# Fitting a helical minibinder to a loop-rich site on a Brevibacillus kinase

A surface made mostly of loops poses a mixed chemical problem. Backbone groups that need hydrogen-bond partners lie beside nonpolar prolines and leucines, with charged side chains scattered among them. A binder has to cover the nonpolar patches while compensating the polar groups for the water they lose. Here such a site belongs to a kinase from Brevibacillus, possibly a single domain of it, and the binder is a 63-residue miniprotein that meets it with two helices and an N-terminal loop.

Target sequence: MMWNPGDIVRVTQKTGEYITEVLENHDSKLLVKVLAVTKFPTQGDLHTSFEVDVPLFHQRPALSYQEKFMTPSVGPIRYNGAIPDYKESVRVAMEREMDKLKKMSVWADRCLVELEAMHKETFTNNK

Starting binder: NNESEFSAEELRAMFDRAQRSIIRLEEIAANSGSEGTRRDAREHIEYLRGRQQALLEQLRAMQ

This is the structural model for those sequences.
Amino acid sequence: MMWNPGDIVRVTQKTGEYITEVLENHDSKLLVKVLAVTKFPTQGDLHTSFEVDVPLFHQRPALSYQEKFMTPSVGPIRYNGAIPDYKESVRVAMEREMDKLKKMSVWADRCLVELEAMHKETFTNNK
Amino acid sequence: NNESEFSAEELRAMFDRAQRSIIRLEEIAANSGSEGTRRDAREHIEYLRGRQQALLEQLRAMQ
């Protein structure tokens, strides 16, 4: 896909998603700059899913406003909407990520309730 | 646009938070018995230092 300077594209970088402006096309890579955050980066270690007993649970900030980075030319998606205010986009993205995580926590608790019920019915428990 | 951008105080706080994480990650990279854990820590340190570089560039531009 051919990208030109001035194009607005959504790009994933280290689990975060950003609205960016294309600055330069280097054929296989694009130089872009960050305008807004659409998905806040995933927290914790990215290589061991669901592992909570780790020495440090990684805290991962988003890329900064107007930060420039290189990204592959394949993968960006044209963005045609209004460009959000950067600071507000960070707040919204963080809140969406927190809501997603709260829902996952509730889901896990609901699953555990059902499993515990089945376990109790299937086995004798002397505790 | 000051209302649409983080303040210098906020940017410095972000820098300091990343720095505290880097210090702890460096200890993990030096001391963990797990090669995977050490490698993951070093990769995250690199990410955080990139954020710090970007924050310093923003702070410099505000002077």

All structures and effects on binding described here come from computation, with no experimental measurement behind them. Each variant is made from, and compared with, the best design so far, called the reference.

## Helix 2 and the long target loop

The first substitution is R to Y at position 51, in the binder's second helix. The arginine lies against target P61 and L63 and forms a salt bridge with target E67. The variant is predicted to bind much more tightly, and it becomes the reference.

Y51 rests on target P61 and S64, and its backbone hydrogen-bonds to target S64 and E67. Nearby, binder Y47 gains contact with target L63, and binder Q58 moves its hydrogen bond from target S64 to the backbone of Y65. A flat ring probably seats the helix against this loop better than a flexible, charged chain, by enough to outweigh the lost salt bridge.

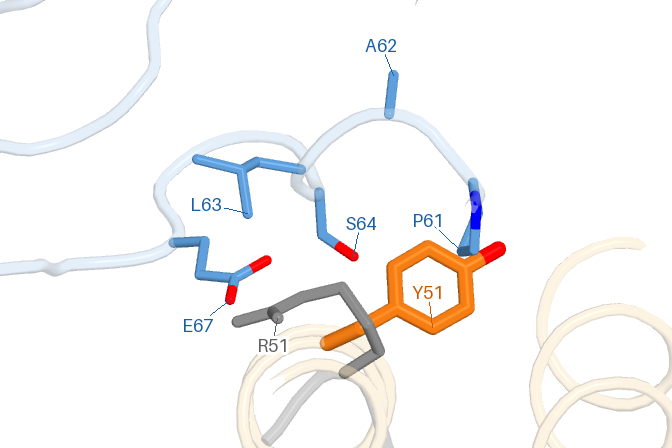
R to Y at position 51, with the old side chain in gray, the new one in orange, and target P61, L63, S64 and E67 in blue. Throughout, dashed lines are the polar contacts of just the one model drawn; some don't hold up in repeat predictions, and the text doesn't count them.

The next variant has H to L at position 44, two turns earlier in the same helix. The histidine touches target H58 and R60 and hydrogen-bonds to the backbone of target Q59. Predicted affinity decreases sharply, so H44 stays. Leucine reaches only target H58, and helix 1 loses contacts with target L56 and Q59. The likely cause is that leucine offers neither a flat ring nor a polar atom for the loop's backbone.

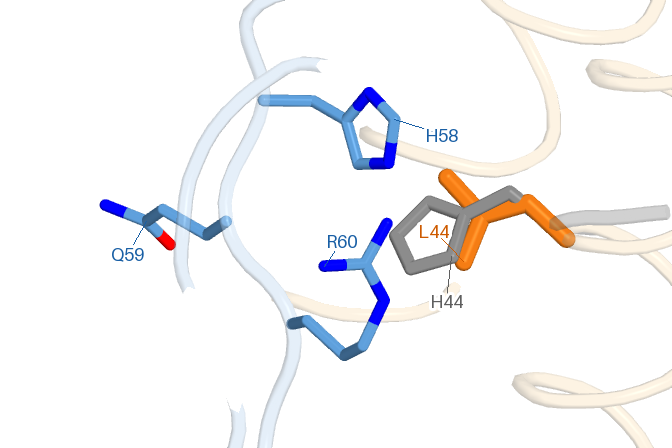
H to L at position 44, beside target H58, Q59 and R60.

## The N-terminal loop and the middle of helix 2

In the binder's N-terminal loop, E to G at position 5 removes a side chain that leans on target K87 and sits near the like charge of target D85. This variant scores above the reference and replaces it, carrying both G5 and Y51 forward.

Glycine only grazes target K87, but binder S4 now makes a hydrogen bond with K87, backbone to backbone, and binder E3 meets target Y65. Relief of charge repulsion may contribute, and glycine's flexibility may let its neighbors settle onto the target.

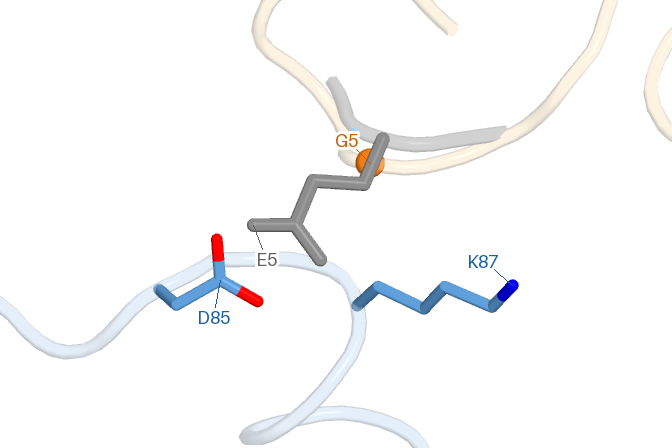
E to G at position 5, with target D85 and K87.

Y to R at position 51 restores the original residue in this new background, replacing the tyrosine that contacts target P61, S64 and E67. The variant is predicted to bind much more weakly, and Y51 is kept. Arginine recovers its salt bridge with target E67 and its contacts with P61 and L63, while binder D40 shifts its hydrogen bond from target H47 to H58. The exchange thus favors tyrosine in both directions, which suggests that fit matters more here than charge pairing.

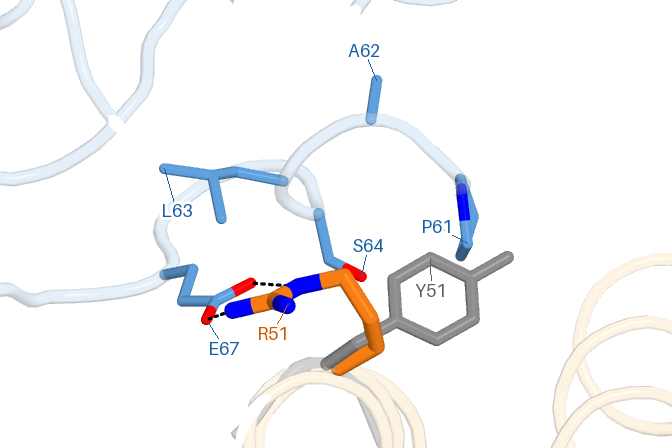
Y to R at position 51, among target P61, L63, S64 and E67.

H to L at position 44 also recurs with G5 present, the histidine still engaging target H58, R60 and the Q59 backbone. It scores below the reference and is set aside. Again leucine keeps only target H58, and this time binder I28 loses its hold on target P55 and L56. A new salt bridge from binder E43 to target K14 apparently cannot make up for these losses.

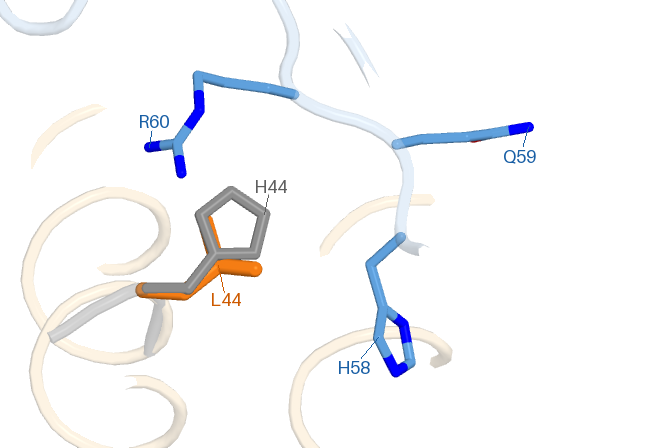
H to L at position 44, shown with target H58, Q59 and R60.

## Helix 1 and the loop before it

In helix 1, I to L at position 28 alters the branching of a side chain that covers target P55 and L56. Predicted affinity is essentially unchanged, and the reference keeps isoleucine. Leucine covers the same residues, so this nonpolar patch seems to accept either shape.

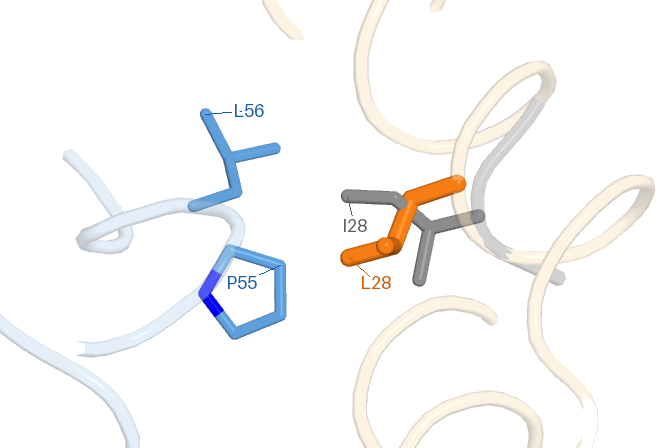
I to L at position 28, next to target P55 and L56.

S to T at position 4 adds a methyl group to a loop residue that touches target Y65 and pairs its backbone with that of target K87. The variant is predicted to bind more weakly and is not adopted. Threonine preserves those interactions, and hydrogen bonds appear from binder E3 to target Q66 and from the backbone of binder G5 to target K87. The contacts do not explain the decrease.

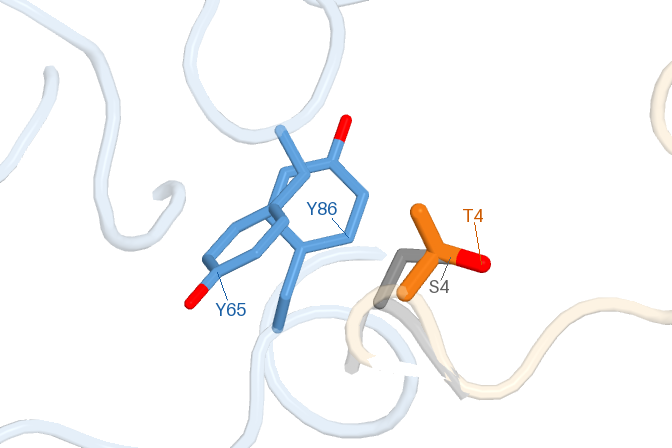
S to T at position 4, with target Y65 and Y86.

Back in helix 1, R to Y at position 17 replaces an arginine that only brushes target Q59. Predicted affinity decreases, so R17 remains. Tyrosine lies against target Q59 and hydrogen-bonds to it, while binder D40 loses contact with target D45. No clear cause emerges, and the case shows that an added hydrogen bond need not improve a design.

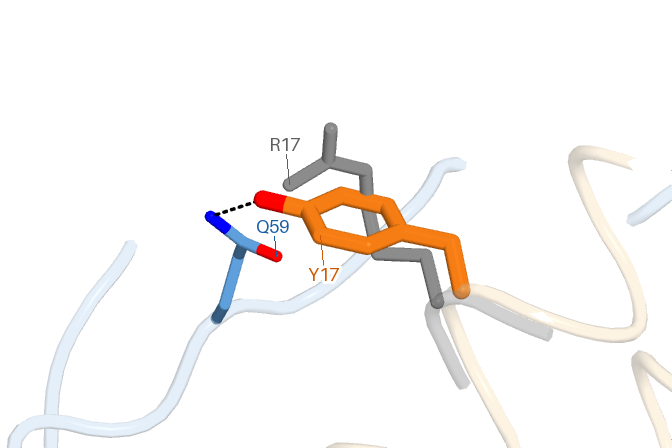
R to Y at position 17, near target Q59.

## Helix 2 from position 47 to position 58

A to H at position 54 puts a ring where a methyl group sits against target E67. The variant scores far below the reference, and alanine is retained. Histidine still touches target E67 and adds a hydrogen bond to the backbone of target K68, but binder Q58 loses its bond to the backbone of target Y65. The helix may approach too closely here to accommodate a bulky residue without disturbing the next turn.

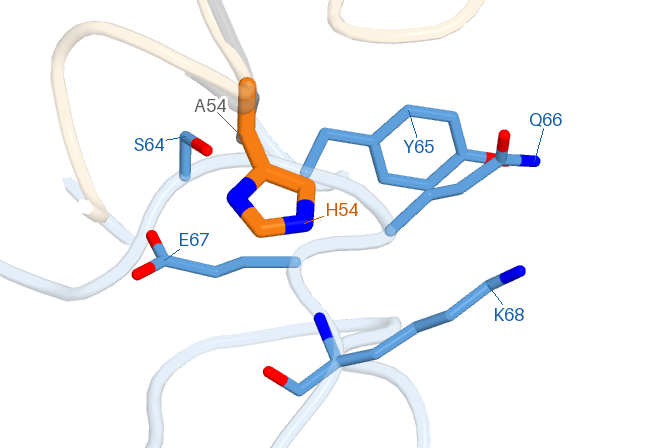
A to H at position 54, alongside target S64 through K68.

One turn along, Q to Y at position 58 replaces the glutamine that makes this bond to the target Y65 backbone. The variant is predicted to bind more weakly, leaving Q58 in place. The new ring lies against target Y65 without the hydrogen bond, and aromatic contact appears to be a poor trade for that polar interaction.

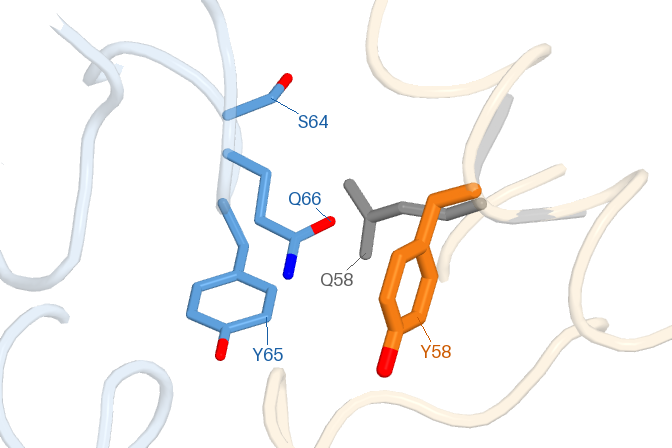
Q to Y at position 58, with target S64, Y65 and Q66.

G to N at position 50 adds a side chain where the binder makes only glancing contact with target E67. It scores about level with the reference, which keeps glycine. Asparagine hardly reaches E67 either, consistent with a position at the margin of the interface.

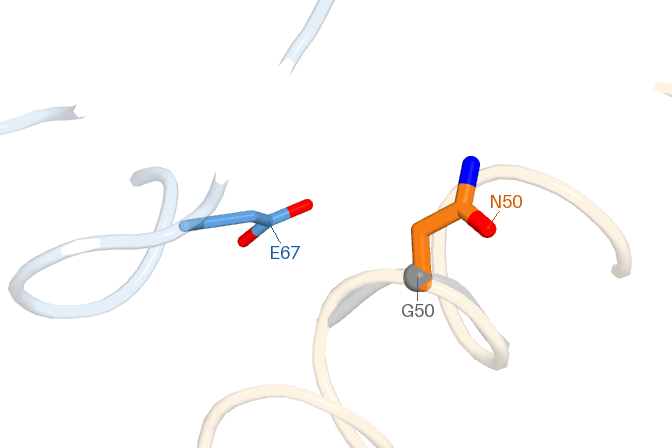
G to N at position 50, near target E67.

Y to F at position 47 removes just a hydroxyl group. The tyrosine nestles among target K14, R60, P61 and L63 and hydrogen-bonds to the backbone of P61. Predicted affinity decreases steeply, and Y47 stays.

Phenylalanine touches the same residues but cannot make the hydrogen bond; elsewhere, binder D40 loses contact with target D45. So small a chemical change points to the hydroxyl as the important feature. Without it, the ring probably covers a backbone carbonyl while giving it no partner.

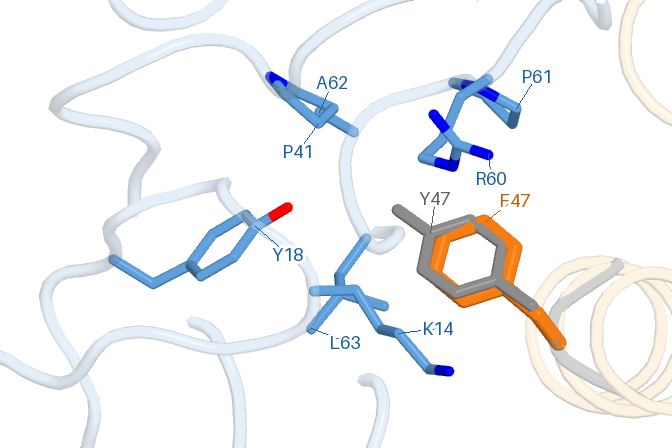
Y to F at position 47, with target residues including K14, R60, P61 and L63.

## The patch around target Y86 and K87

F to Y at position 6 adds a hydroxyl to the binder ring that rests on target Y86 and K87. Predicted binding is about the same, and F6 is kept. Tyrosine has the same partners and gains no hydrogen bond, which suggests that the ring is what matters here.

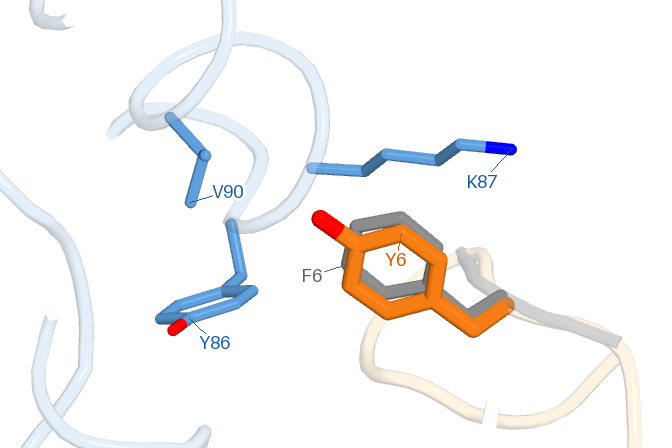
F to Y at position 6, beside target Y86, K87 and V90.

G to V at position 5 introduces a branched side chain where glycine scarcely meets target K87. The variant is predicted to bind far more weakly and is discarded. Valine makes no better contact with K87, binder E3 and S4 both leave target Y65, and the backbone bond from binder S4 to target K87 disappears. These are the interactions that arrived with glycine, supporting the idea that the loop needs a shape that valine resists.

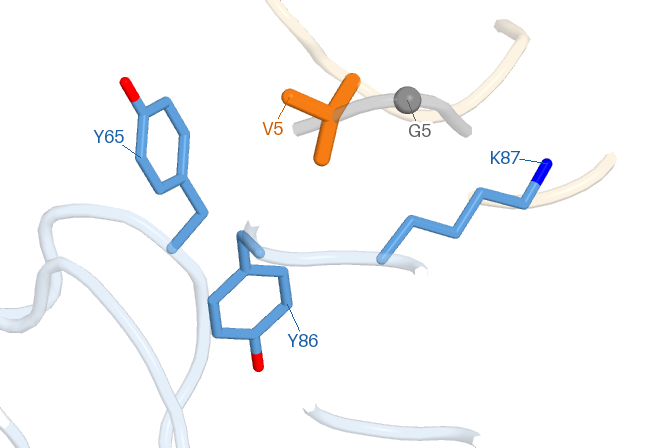
G to V at position 5, with target Y65, Y86 and K87.

## Early helix 2 and the connecting loop

E to D at position 43 shortens an acidic side chain that lightly touches target K14 and H47. Predicted affinity holds roughly steady, and the reference stands. Aspartate has no lasting contact with the target, so the glutamate's marginal contacts probably contribute little.

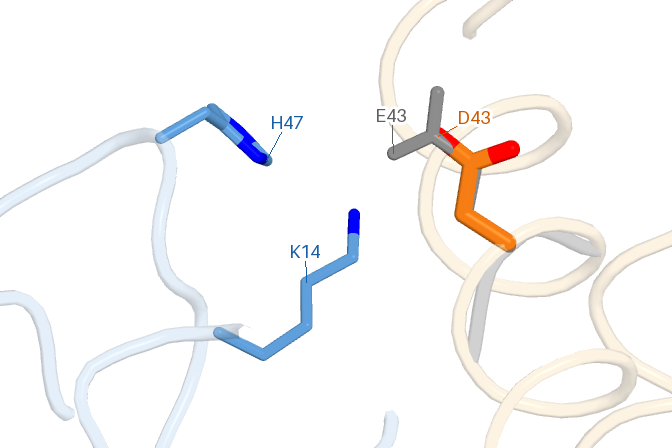
E to D at position 43, near target K14 and H47.

H to Y at position 44 offers a larger polar ring in place of the histidine that contacts target H58, R60 and the Q59 backbone. The variant scores below the reference, so histidine is again retained. Tyrosine keeps these interactions and adds a hydrogen bond to the backbone of target R60, while binder D40 loses contact with target D45. The contacts give no obvious reason, though taken with the leucine variants the result suggests that both size and polarity matter here.

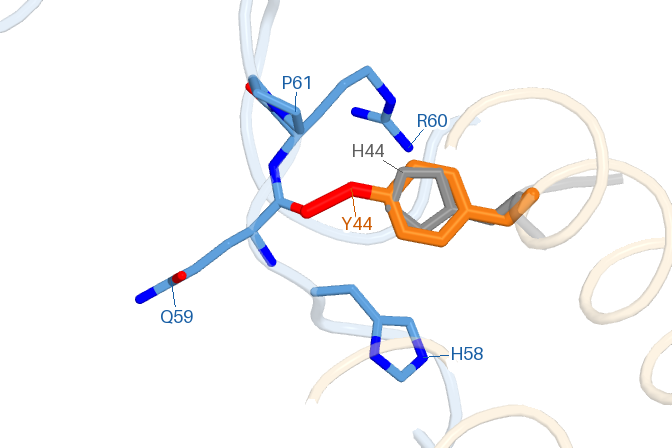
H to Y at position 44, alongside target H58, Q59, R60 and P61.

Between the helices, S to N at position 32 changes a loop residue with no stable target contact. The variant scores on a par with the reference and is not carried forward. Asparagine just skims target P55, presumably too lightly to matter.

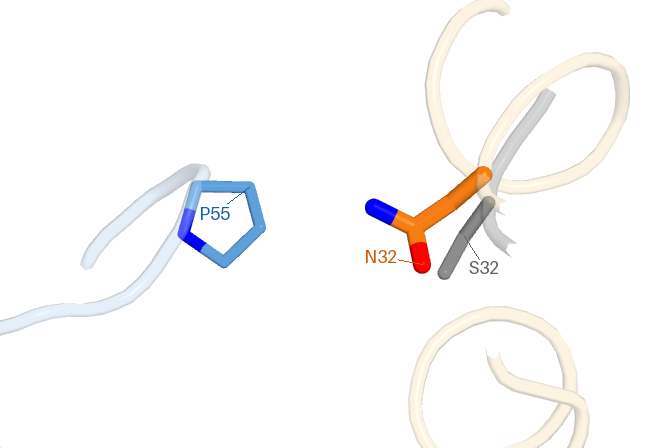
S to N at position 32, near target P55.

## The binder loop facing target D85

G to S at position 5 places a small polar side chain where glycine makes only faint contact with target K87. Predicted affinity decreases, and G5 stays. Serine hydrogen-bonds to target D85 and lies against K87, so a shortage of direct contacts is not the problem. Since glutamate, valine and serine all fare worse than glycine, backbone freedom is a plausible common explanation.

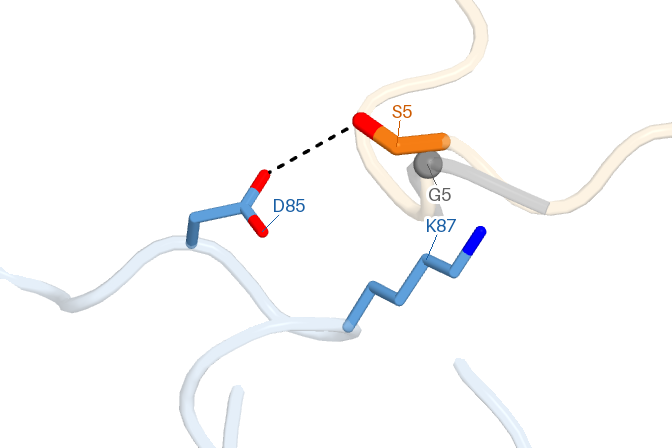
G to S at position 5, with target D85 and K87.

## The interface as a whole

The best design combines R to Y at position 51 with E to G at position 5. It is predicted to bind much more tightly than the starting binder, and its interface is modelled with confidence.

Final binder: NNESGFSAEELRAMFDRAQRSIIRLEEIAANSGSEGTRRDAREHIEYLRGYQQALLEQLRAMQ

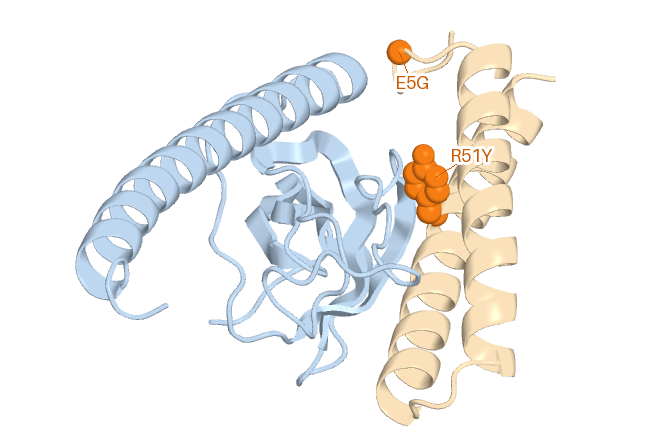
The final complex, with the target in pale blue, the binder in pale orange, and the side chains that differ from the start as orange spheres.

The predictions favor a binder whose second helix follows the target from H58 to E67 and satisfies its exposed backbone. That means histidine at position 44, tyrosine with its hydroxyl at 47, tyrosine at 51, a small alanine at 54 and glutamine at 58. On helix 1, nonpolar L25 and either isoleucine or leucine at 28 cover the patch formed by target P55 and L56. Near the binder's N-terminus, serine at 4, glycine at 5 and an aromatic ring at 6 suit the surface around target Y65, Y86 and K87, where binder E10 adds a salt bridge to K87. Binder positions 32, 43 and 50 tolerate the substitutions tried.

The predictions disfavor giving up the hydrogen bonds to the target backbone from positions 44, 47 and 58, adding bulk at 54, returning arginine to 51, or replacing glycine at 5. They also argue against adding contacts for their own sake: threonine at 4 and tyrosine at 17 or 44 all bring new hydrogen bonds, yet lower the predicted affinity.